The binder covered a broad surface of the Streptococcus arginine repressor, running from polar helices across a pair of strands to a loop rich in proline and lysine. It was a 64-residue minibinder with two helices, both lying against the target. All structures and binding outcomes described here were computed, and none was measured.

Target sequence: MMKKKERLEVIKELVTTEAIESQQELLDLLDERGMHLTQATISRDMNEIGIIKVPSGSGHYIYGFSKEVEMPAKPDVVKKKPSPILTVSQPIFGEVFFLSVDVIPGNSRVLKTRLKNRFTSDLLGIIADDDSLLVLVREEKVAEQVQKTLTEWMFMES

Starting binder: MTEEEREAIRRDYERKFNRAERAGNKLLRQMHAEGKPEAEIMAVLDRRNEMLAYLLAEYEEALQ

Predicted structure:
Amino acid sequence: MMKKKERLEVIKELVTTEAIESQQELLDLLDERGMHLTQATISRDMNEIGIIKVPSGSGHYIYGFSKEVEMPAKPDVVKKKPSPILTVSQPIFGEVFFLSVDVIPGNSRVLKTRLKNRFTSDLLGIIADDDSLLVLVREEKVAEQVQKTLTEWMFMES
Amino acid sequence: MTEEEREAIRRDYERKFNRAERAGNKLLRQMHAEGKPEAEIMAVLDRRNEMLAYLLAEYEEALQ
């Protein structure tokens, strides 16, 4: 079995020399080096040596090291769970327009992504469940454009 | 604890971690594409990292 010290040094090297966005990518790189580890093992290792996500300068966030080293967060005796809420917007005030879209079950997520790519910053948001979307916009003209685009997709694509 | 039980706990942790990591990475890319301030993106990253650390701690306690 590989010693922990040797394993940690390889992980440090890879994080320093490679742009790694996920633990699966790190596992794949370790596999290429003949190191067949579990994700749980490298999670523990990365936490111990203080690897965090940092900006890469290209809009991606990669694994790296903080300039100010912090001790890893210790487990709470009571297992205090942090909030699952990542962000909350300011309240939206004023007129809002929306469309309701019915979708064959299992296709809403793909359609949501396609709409966001097509309308980039013109949408307030899209709420999707398995078989429906609610598309929210600020302007009536944008709502009409979204409706027209969805209609074109409905009749021109399968 | 049997090896089968230990493996089940490990797989459960890995599933939760992977789902949280993918969702966080997707949100971070989306915030960047929308032109959100870097400070807001970093705050979201910090909150996601707290949840990932919690999942690891939960897993390690389950092995005790």

Each design was compared with the template, the best binder up to that point. Edits always refer to binder positions.

## Design 1: E50I and M51Y

In the second helix, Glu50 rested on target Pro82, and Met51 on target Lys81, Pro82 and Pro84. With E50I and M51Y introduced, the predicted verdict for binding was improvement, and this became the template. Ile50 and Tyr51 kept the same partners. A nonpolar branch and an aromatic ring probably suited the proline rings better than the flexible originals, though neither edit was tested alone.

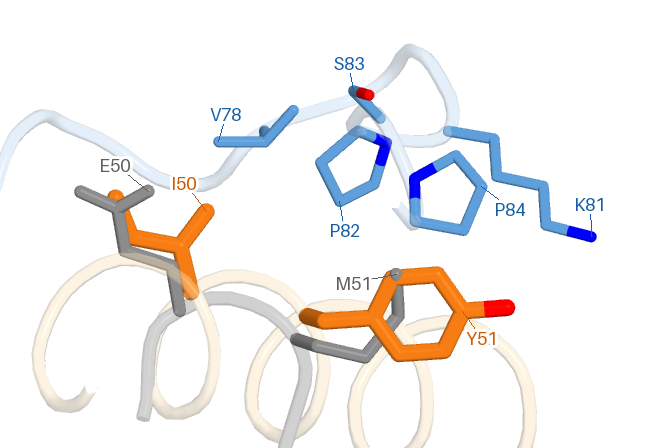
M51Y and E50I beside target Lys81, Pro82 and Pro84, with old side chains gray, new ones orange and target residues blue. Throughout, dashed lines are the polar contacts of just the one model drawn; some don't hold up in repeat predictions, and the text doesn't count them.

## Design 2: R10E and R48Q

Arg10, in the first helix, touched target Thr38, while Arg48, in the second, sat near the positive charge of target Lys53. The R10E/R48Q variant was predicted to bind better and was kept as the new template. Glu10 met target Ala40, and Gln48 only grazed target Lys53 and Leu86. Binder Met42 and Leu45 gained contact with target Pro55, although binder Glu38 lost its hydrogen bond to target Tyr61. Relief of repulsion near Lys53 was a plausible cause, but the pairing left the credit uncertain.

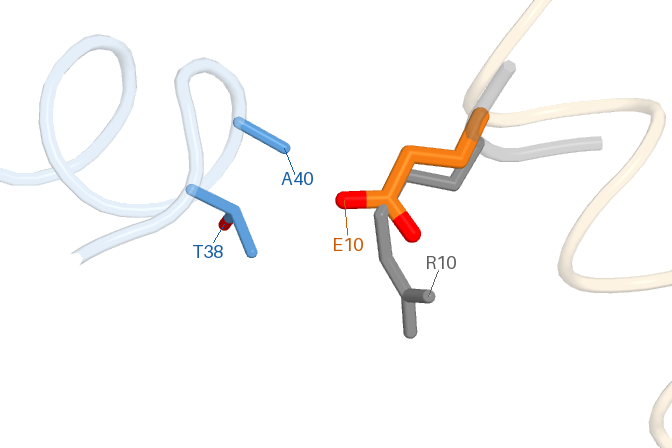
R10E beside target Thr38 and Ala40.

## Design 3: I50A and Y54W

Ile50 touched target Pro82, and Tyr54 lay along target Val78 and Lys80 through Pro82. With I50A and Y54W, the modelled complex seemed just as tightly bound, so the template stayed. Ala50 still reached Pro82, while Trp54 traded Val78 and Lys80 for target Lys79. The loop apparently tolerated different side-chain sizes, unless a gain masked a loss.

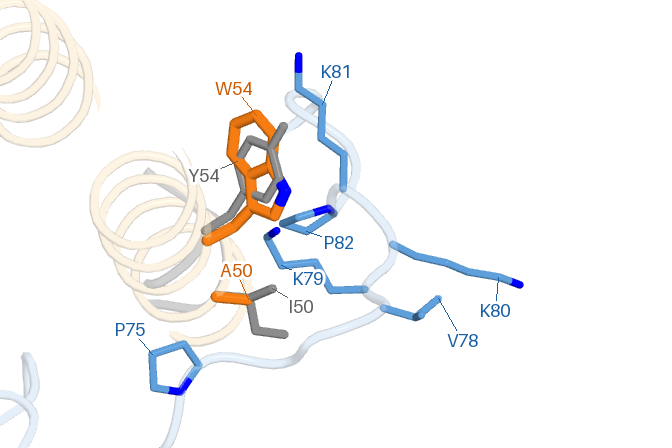
Y54W and I50A beside target Val78 through Pro82.

## Design 4: E21K and L45V

Binder Glu21, in the first helix, hydrogen-bonded to target Tyr63 and the backbone of target Gln23. Leu45, in the second, nestled among target Lys53, Val54, Pro55, Tyr61 and Met71. Introduced together, E21K and L45V were a large setback for predicted binding and were discarded. The variant could not be placed reliably on the target. Lysine cannot accept hydrogen bonds as glutamate does, and valine is shorter than leucine, so either edit could have been responsible.

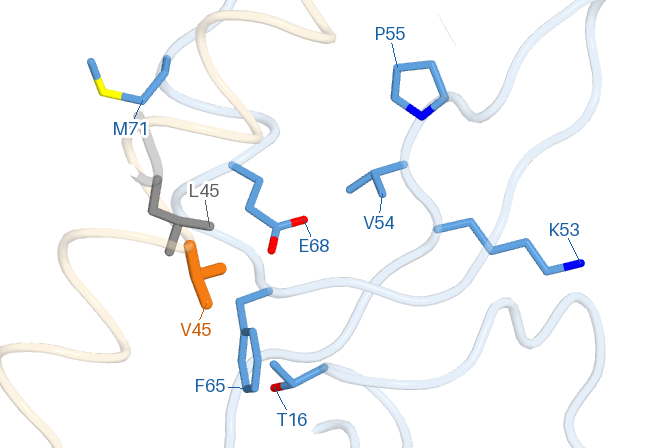
L45V beside target Lys53, Val54, Pro55 and Met71.

## Design 5: E21V and A53Y

Binder Glu21 held its hydrogen bonds to target Gln23 and Tyr63, while Ala53 only brushed target Pro75 and Val78. In predicted binding, the E21V/A53Y variant was severely impaired, and it was dropped. Val21 lost those bonds and merely grazed target Lys53, while the new tyrosine met target Asn47 and Lys74. Losing the carboxylate was the likely cause, though the added bulk may have contributed.

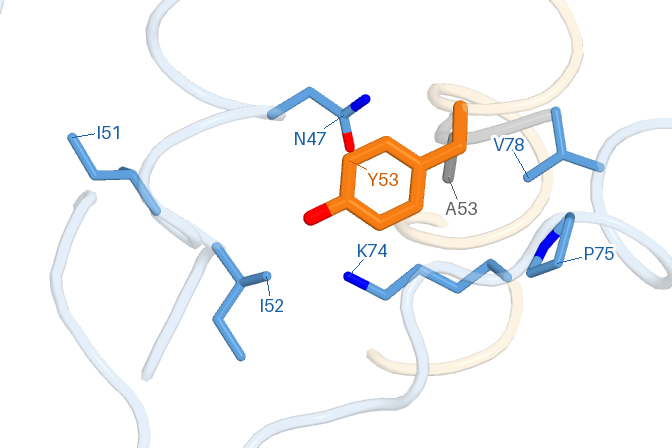
A53Y beside target Asn47, Lys74, Pro75 and Val78.

## Design 6: H32L and Q48M

His32 leaned on target Gly59, and Gln48 skimmed target Lys53 and Leu86. For H32L with Q48M, predicted affinity was similar to that of the template, which was retained. Leu32 kept the glycine contact, and Met48 settled against Leu86. Like glutamine, methionine is uncharged, which fitted the idea that avoiding repulsion mattered more here than added packing.

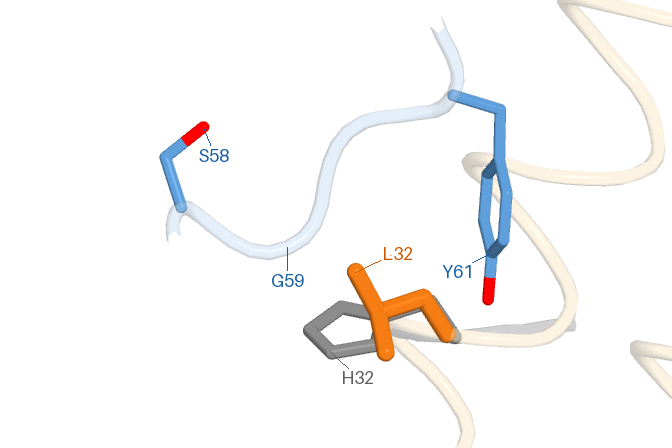
H32L beside target Ser58, Gly59 and Tyr61.

## Design 7: D46R and E60D

Asp46 lay just within reach of target Met71 and Pro72, and Glu60 touched target Arg44. When D46R and E60D were introduced, the computed verdict was no change, and neither was adopted. Arg46 found no lasting partner, while Asp60 formed a salt bridge with Arg44. Such a bridge near the binder's end may have been too exposed to add much.

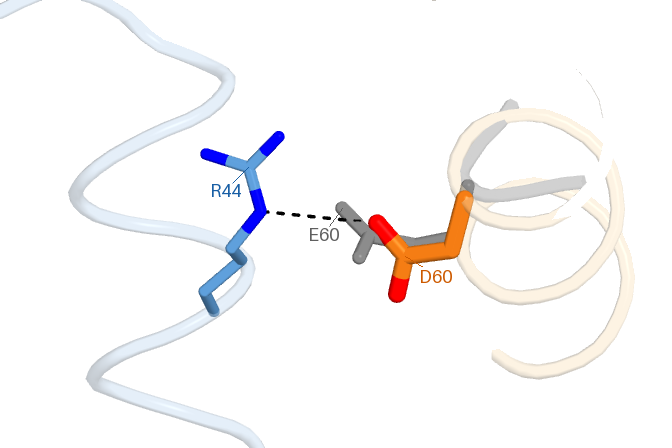
E60D beside target Arg44.

## Design 8: Q30K and A33E

Late in the first helix, Gln30 grazed target Lys116 and Ala33 grazed target Thr120. The Q30K/A33E variant brought no predicted gain or loss and was set aside. Neither new residue held a contact, suggesting that these charges faced mostly water.

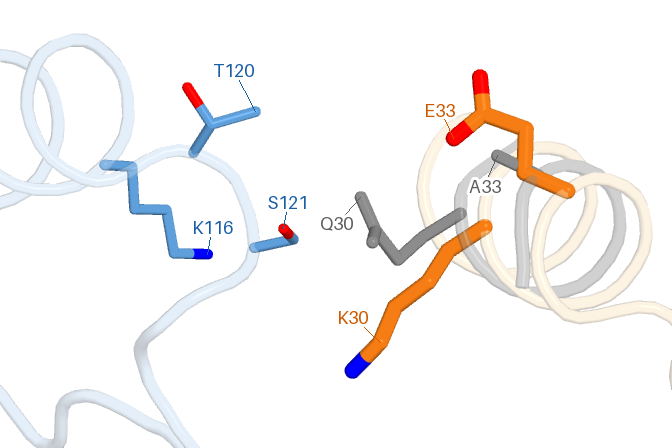
Q30K and A33E beside target Lys116, Thr120 and Ser121.

## Design 9: E10R and Y13F

Glu10 touched target Ala40, and Tyr13 hydrogen-bonded to target Ser43. With E10R and Y13F, the predicted complex appeared about as tight, leaving the template in place. Arg10 reached target Thr38 and Ala40, and Phe13 rested on Ala40 and Ser43 without the hydrogen bond. The hydroxyl seemed dispensable, and the tolerated return of arginine hinted that R48Q had mattered more in design 2.

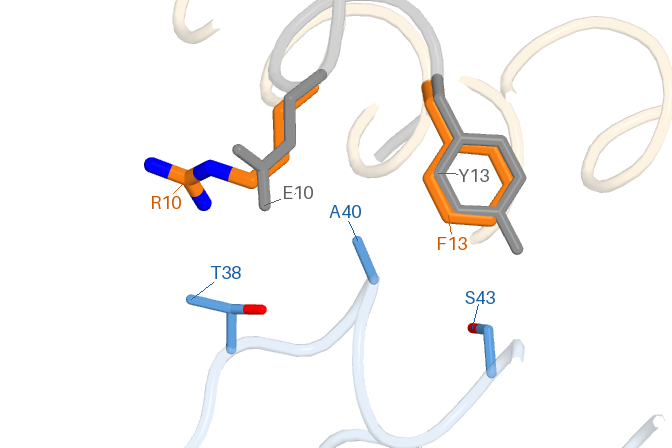
Y13F and E10R beside target Thr38, Ala40 and Ser43.

## Design 10: Q30R and Y54W

Gln30 skimmed target Lys116, and Tyr54 covered target Val78 and Lys80 through Pro82. Together, Q30R and Y54W were a neutral change for modelled binding and were not kept. Arg30 brought a like charge near Lys116, perhaps too exposed to cost much. Trp54 kept those loop partners except Lys80, so the larger ring again offered no evident advantage.

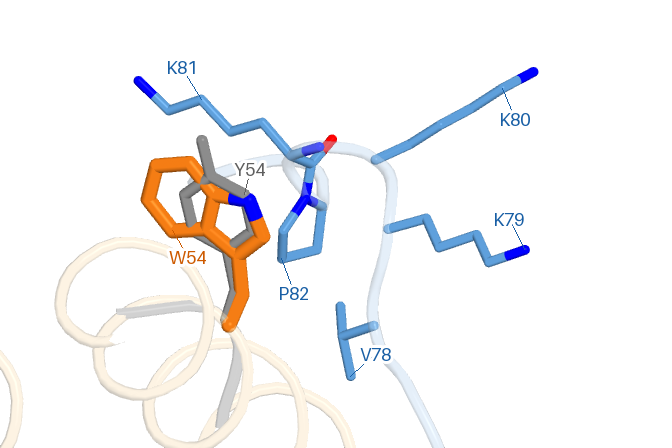
Y54W beside target Val78 through Pro82.

## Design 11: V44M and Y59F

Val44 sat against target Leu86 and Thr87, and Tyr59 against target Ala40. Predicted binding of the V44M/Y59F variant was essentially unchanged, and the template stood. Met44 made no persistent contact, while Phe59 still touched Ala40. Neither the valine contact nor the tyrosine hydroxyl appeared essential.

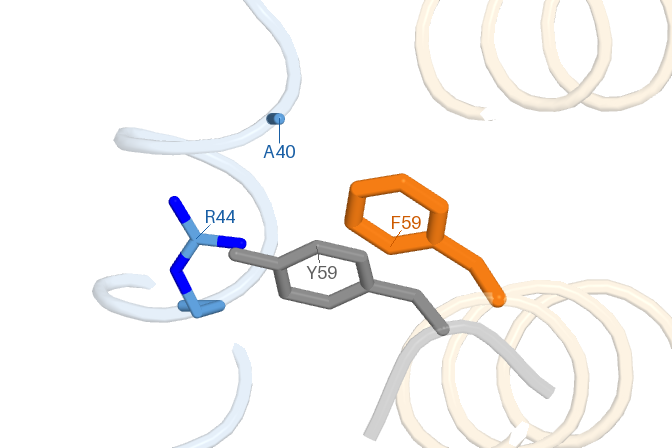
Y59F beside target Ala40 and Arg44.

## Design 12: E21R and M42L

Binder Glu21 touched target Ser22 and bonded to target Gln23 and Tyr63, while Met42 lay on target Pro55 and Met71. For E21R with M42L, expected affinity was far lower than the template's, and the pair was rejected. No trustworthy binding position emerged. Like lysine and valine, arginine cannot replace a carboxylate as a hydrogen-bond acceptor. That shared loss pointed to position 21, although an effect of M42L could not be excluded.

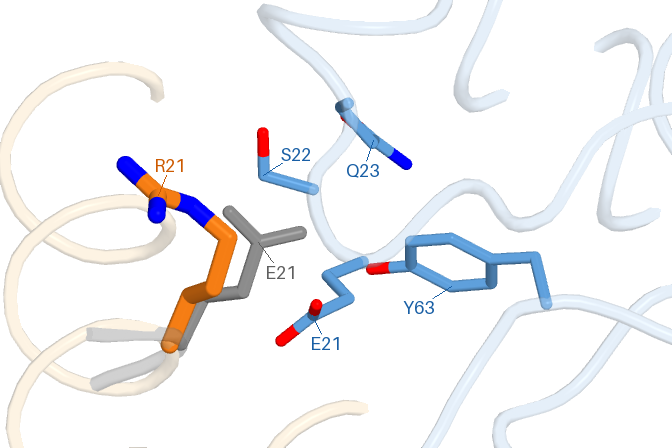
E21R, with the variant laid onto the template's pose, beside target Glu21, Ser22, Gln23 and Tyr63.

## Design 13: Y54F and Y59A

Tyr54 lined the target loop from Val78 to Pro82, and Tyr59 touched target Ala40. With Y54F and Y59A in place, the prediction was no appreciable change, so neither went forward. Phe54 kept target Lys81 and Pro82 and reached target Pro75 and Val77, while Ala59 lost contact. A new salt bridge between binder Glu10 and target Arg44 may have compensated, or the ring at 59 may have contributed little.

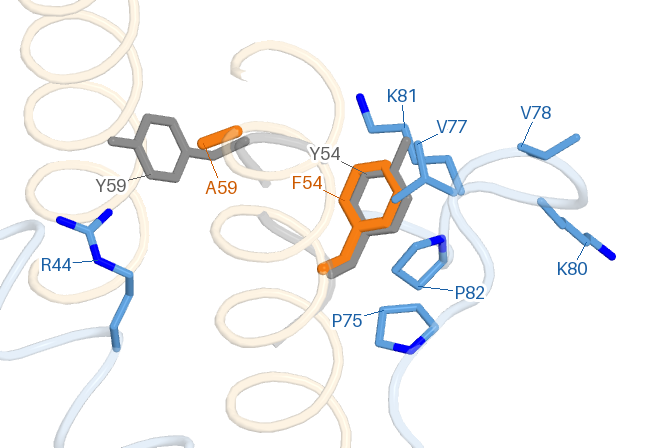
Y54F and Y59A beside target Arg44, Pro75, Val77, Lys81 and Pro82.

## Design 14: L28M and Y51F

Leu28 touched target Tyr61, and Tyr51 spanned target Lys81 through Pro84. The L28M/Y51F variant neither gained nor lost in computed binding, and the template remained. Both replacements kept the same partners, suggesting that position 51 worked through its ring rather than its hydroxyl.

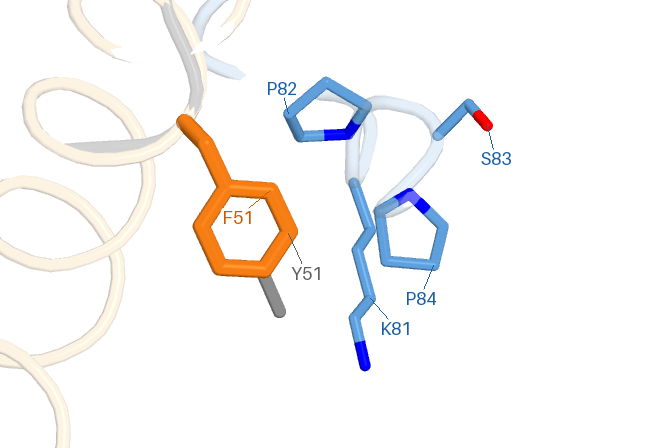
Y51F beside target Lys81 through Pro84.

## Design 15: E14M and K26M

Glu14 rested on target Gln39, and Lys26 hydrogen-bonded to target Thr113. With E14M and K26M, the complex was modelled as about equally tight, and the edits were left out. Met14 kept the Gln39 contact, while Met26 exchanged the hydrogen bond for contact with target Lys116. Neither position seemed to require a charge.

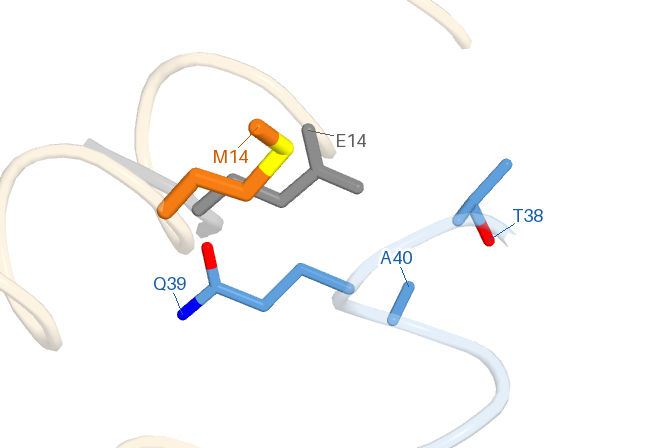
E14M beside target Thr38, Gln39 and Ala40.

## Design 16: F17Y and Q30R

Phe17 lay against target Gln23, and Gln30 brushed target Lys116. Introduced into the template, F17Y and Q30R were neutral for predicted binding and were not adopted. Tyr17 added hydrogen bonds to target Gln23 and Tyr63, while Arg30 again approached Lys116. Since Q30R had also been tolerated in design 10, the new bonds may simply have repaid the cost of displacing water.

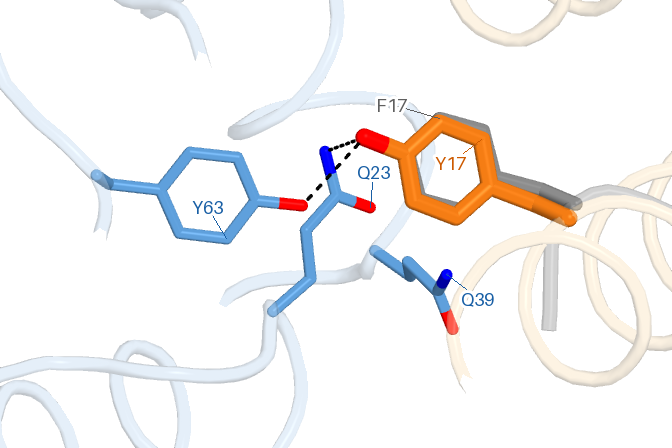
F17Y beside target Gln23, Gln39 and Tyr63.

## What this target wants from a binder

The best binder was design 2, carrying R10E, R48Q, E50I and M51Y. It was predicted to bind far better than the start, with a confidently modelled interface.

Final binder: MTEEEREAIERDYERKFNRAERAGNKLLRQMHAEGKPEAEIMAVLDRQNIYLAYLLAEYEEALQ

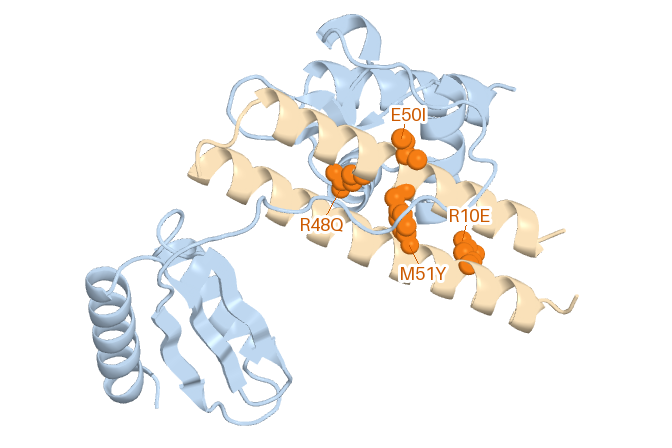
The whole final complex, with the target pale blue, the binder pale orange and side chains that differ from the start as orange spheres.

The predictions favored glutamate at binder position 21, accepting hydrogen bonds from target Tyr63 and the Gln23 backbone. Every design replacing it fared far worse, though each carried a second edit. Nearby, binder Asn18, Asn25 and Arg29 supplied polar links to target Gln39, Lys53 and Glu21, but were never varied.

On the second helix, the predictions favored aromatic rings at 51 and 54 and a nonpolar residue at 50, against the target loop around Pro82. Binder Met42 and Leu45 covered the patch around target Pro55 and were best left alone, since they were changed only in designs with large predicted losses. Position 48 appeared to suit an uncharged residue.

The main things to avoid were losing the carboxylate at binder position 21 and, more tentatively, placing a positive charge beside target Lys53. Edits at binder positions 30, 33, 46, 59 and 60, and extra hydrogen bonds from position 17, brought no predicted benefit in the pairs tried.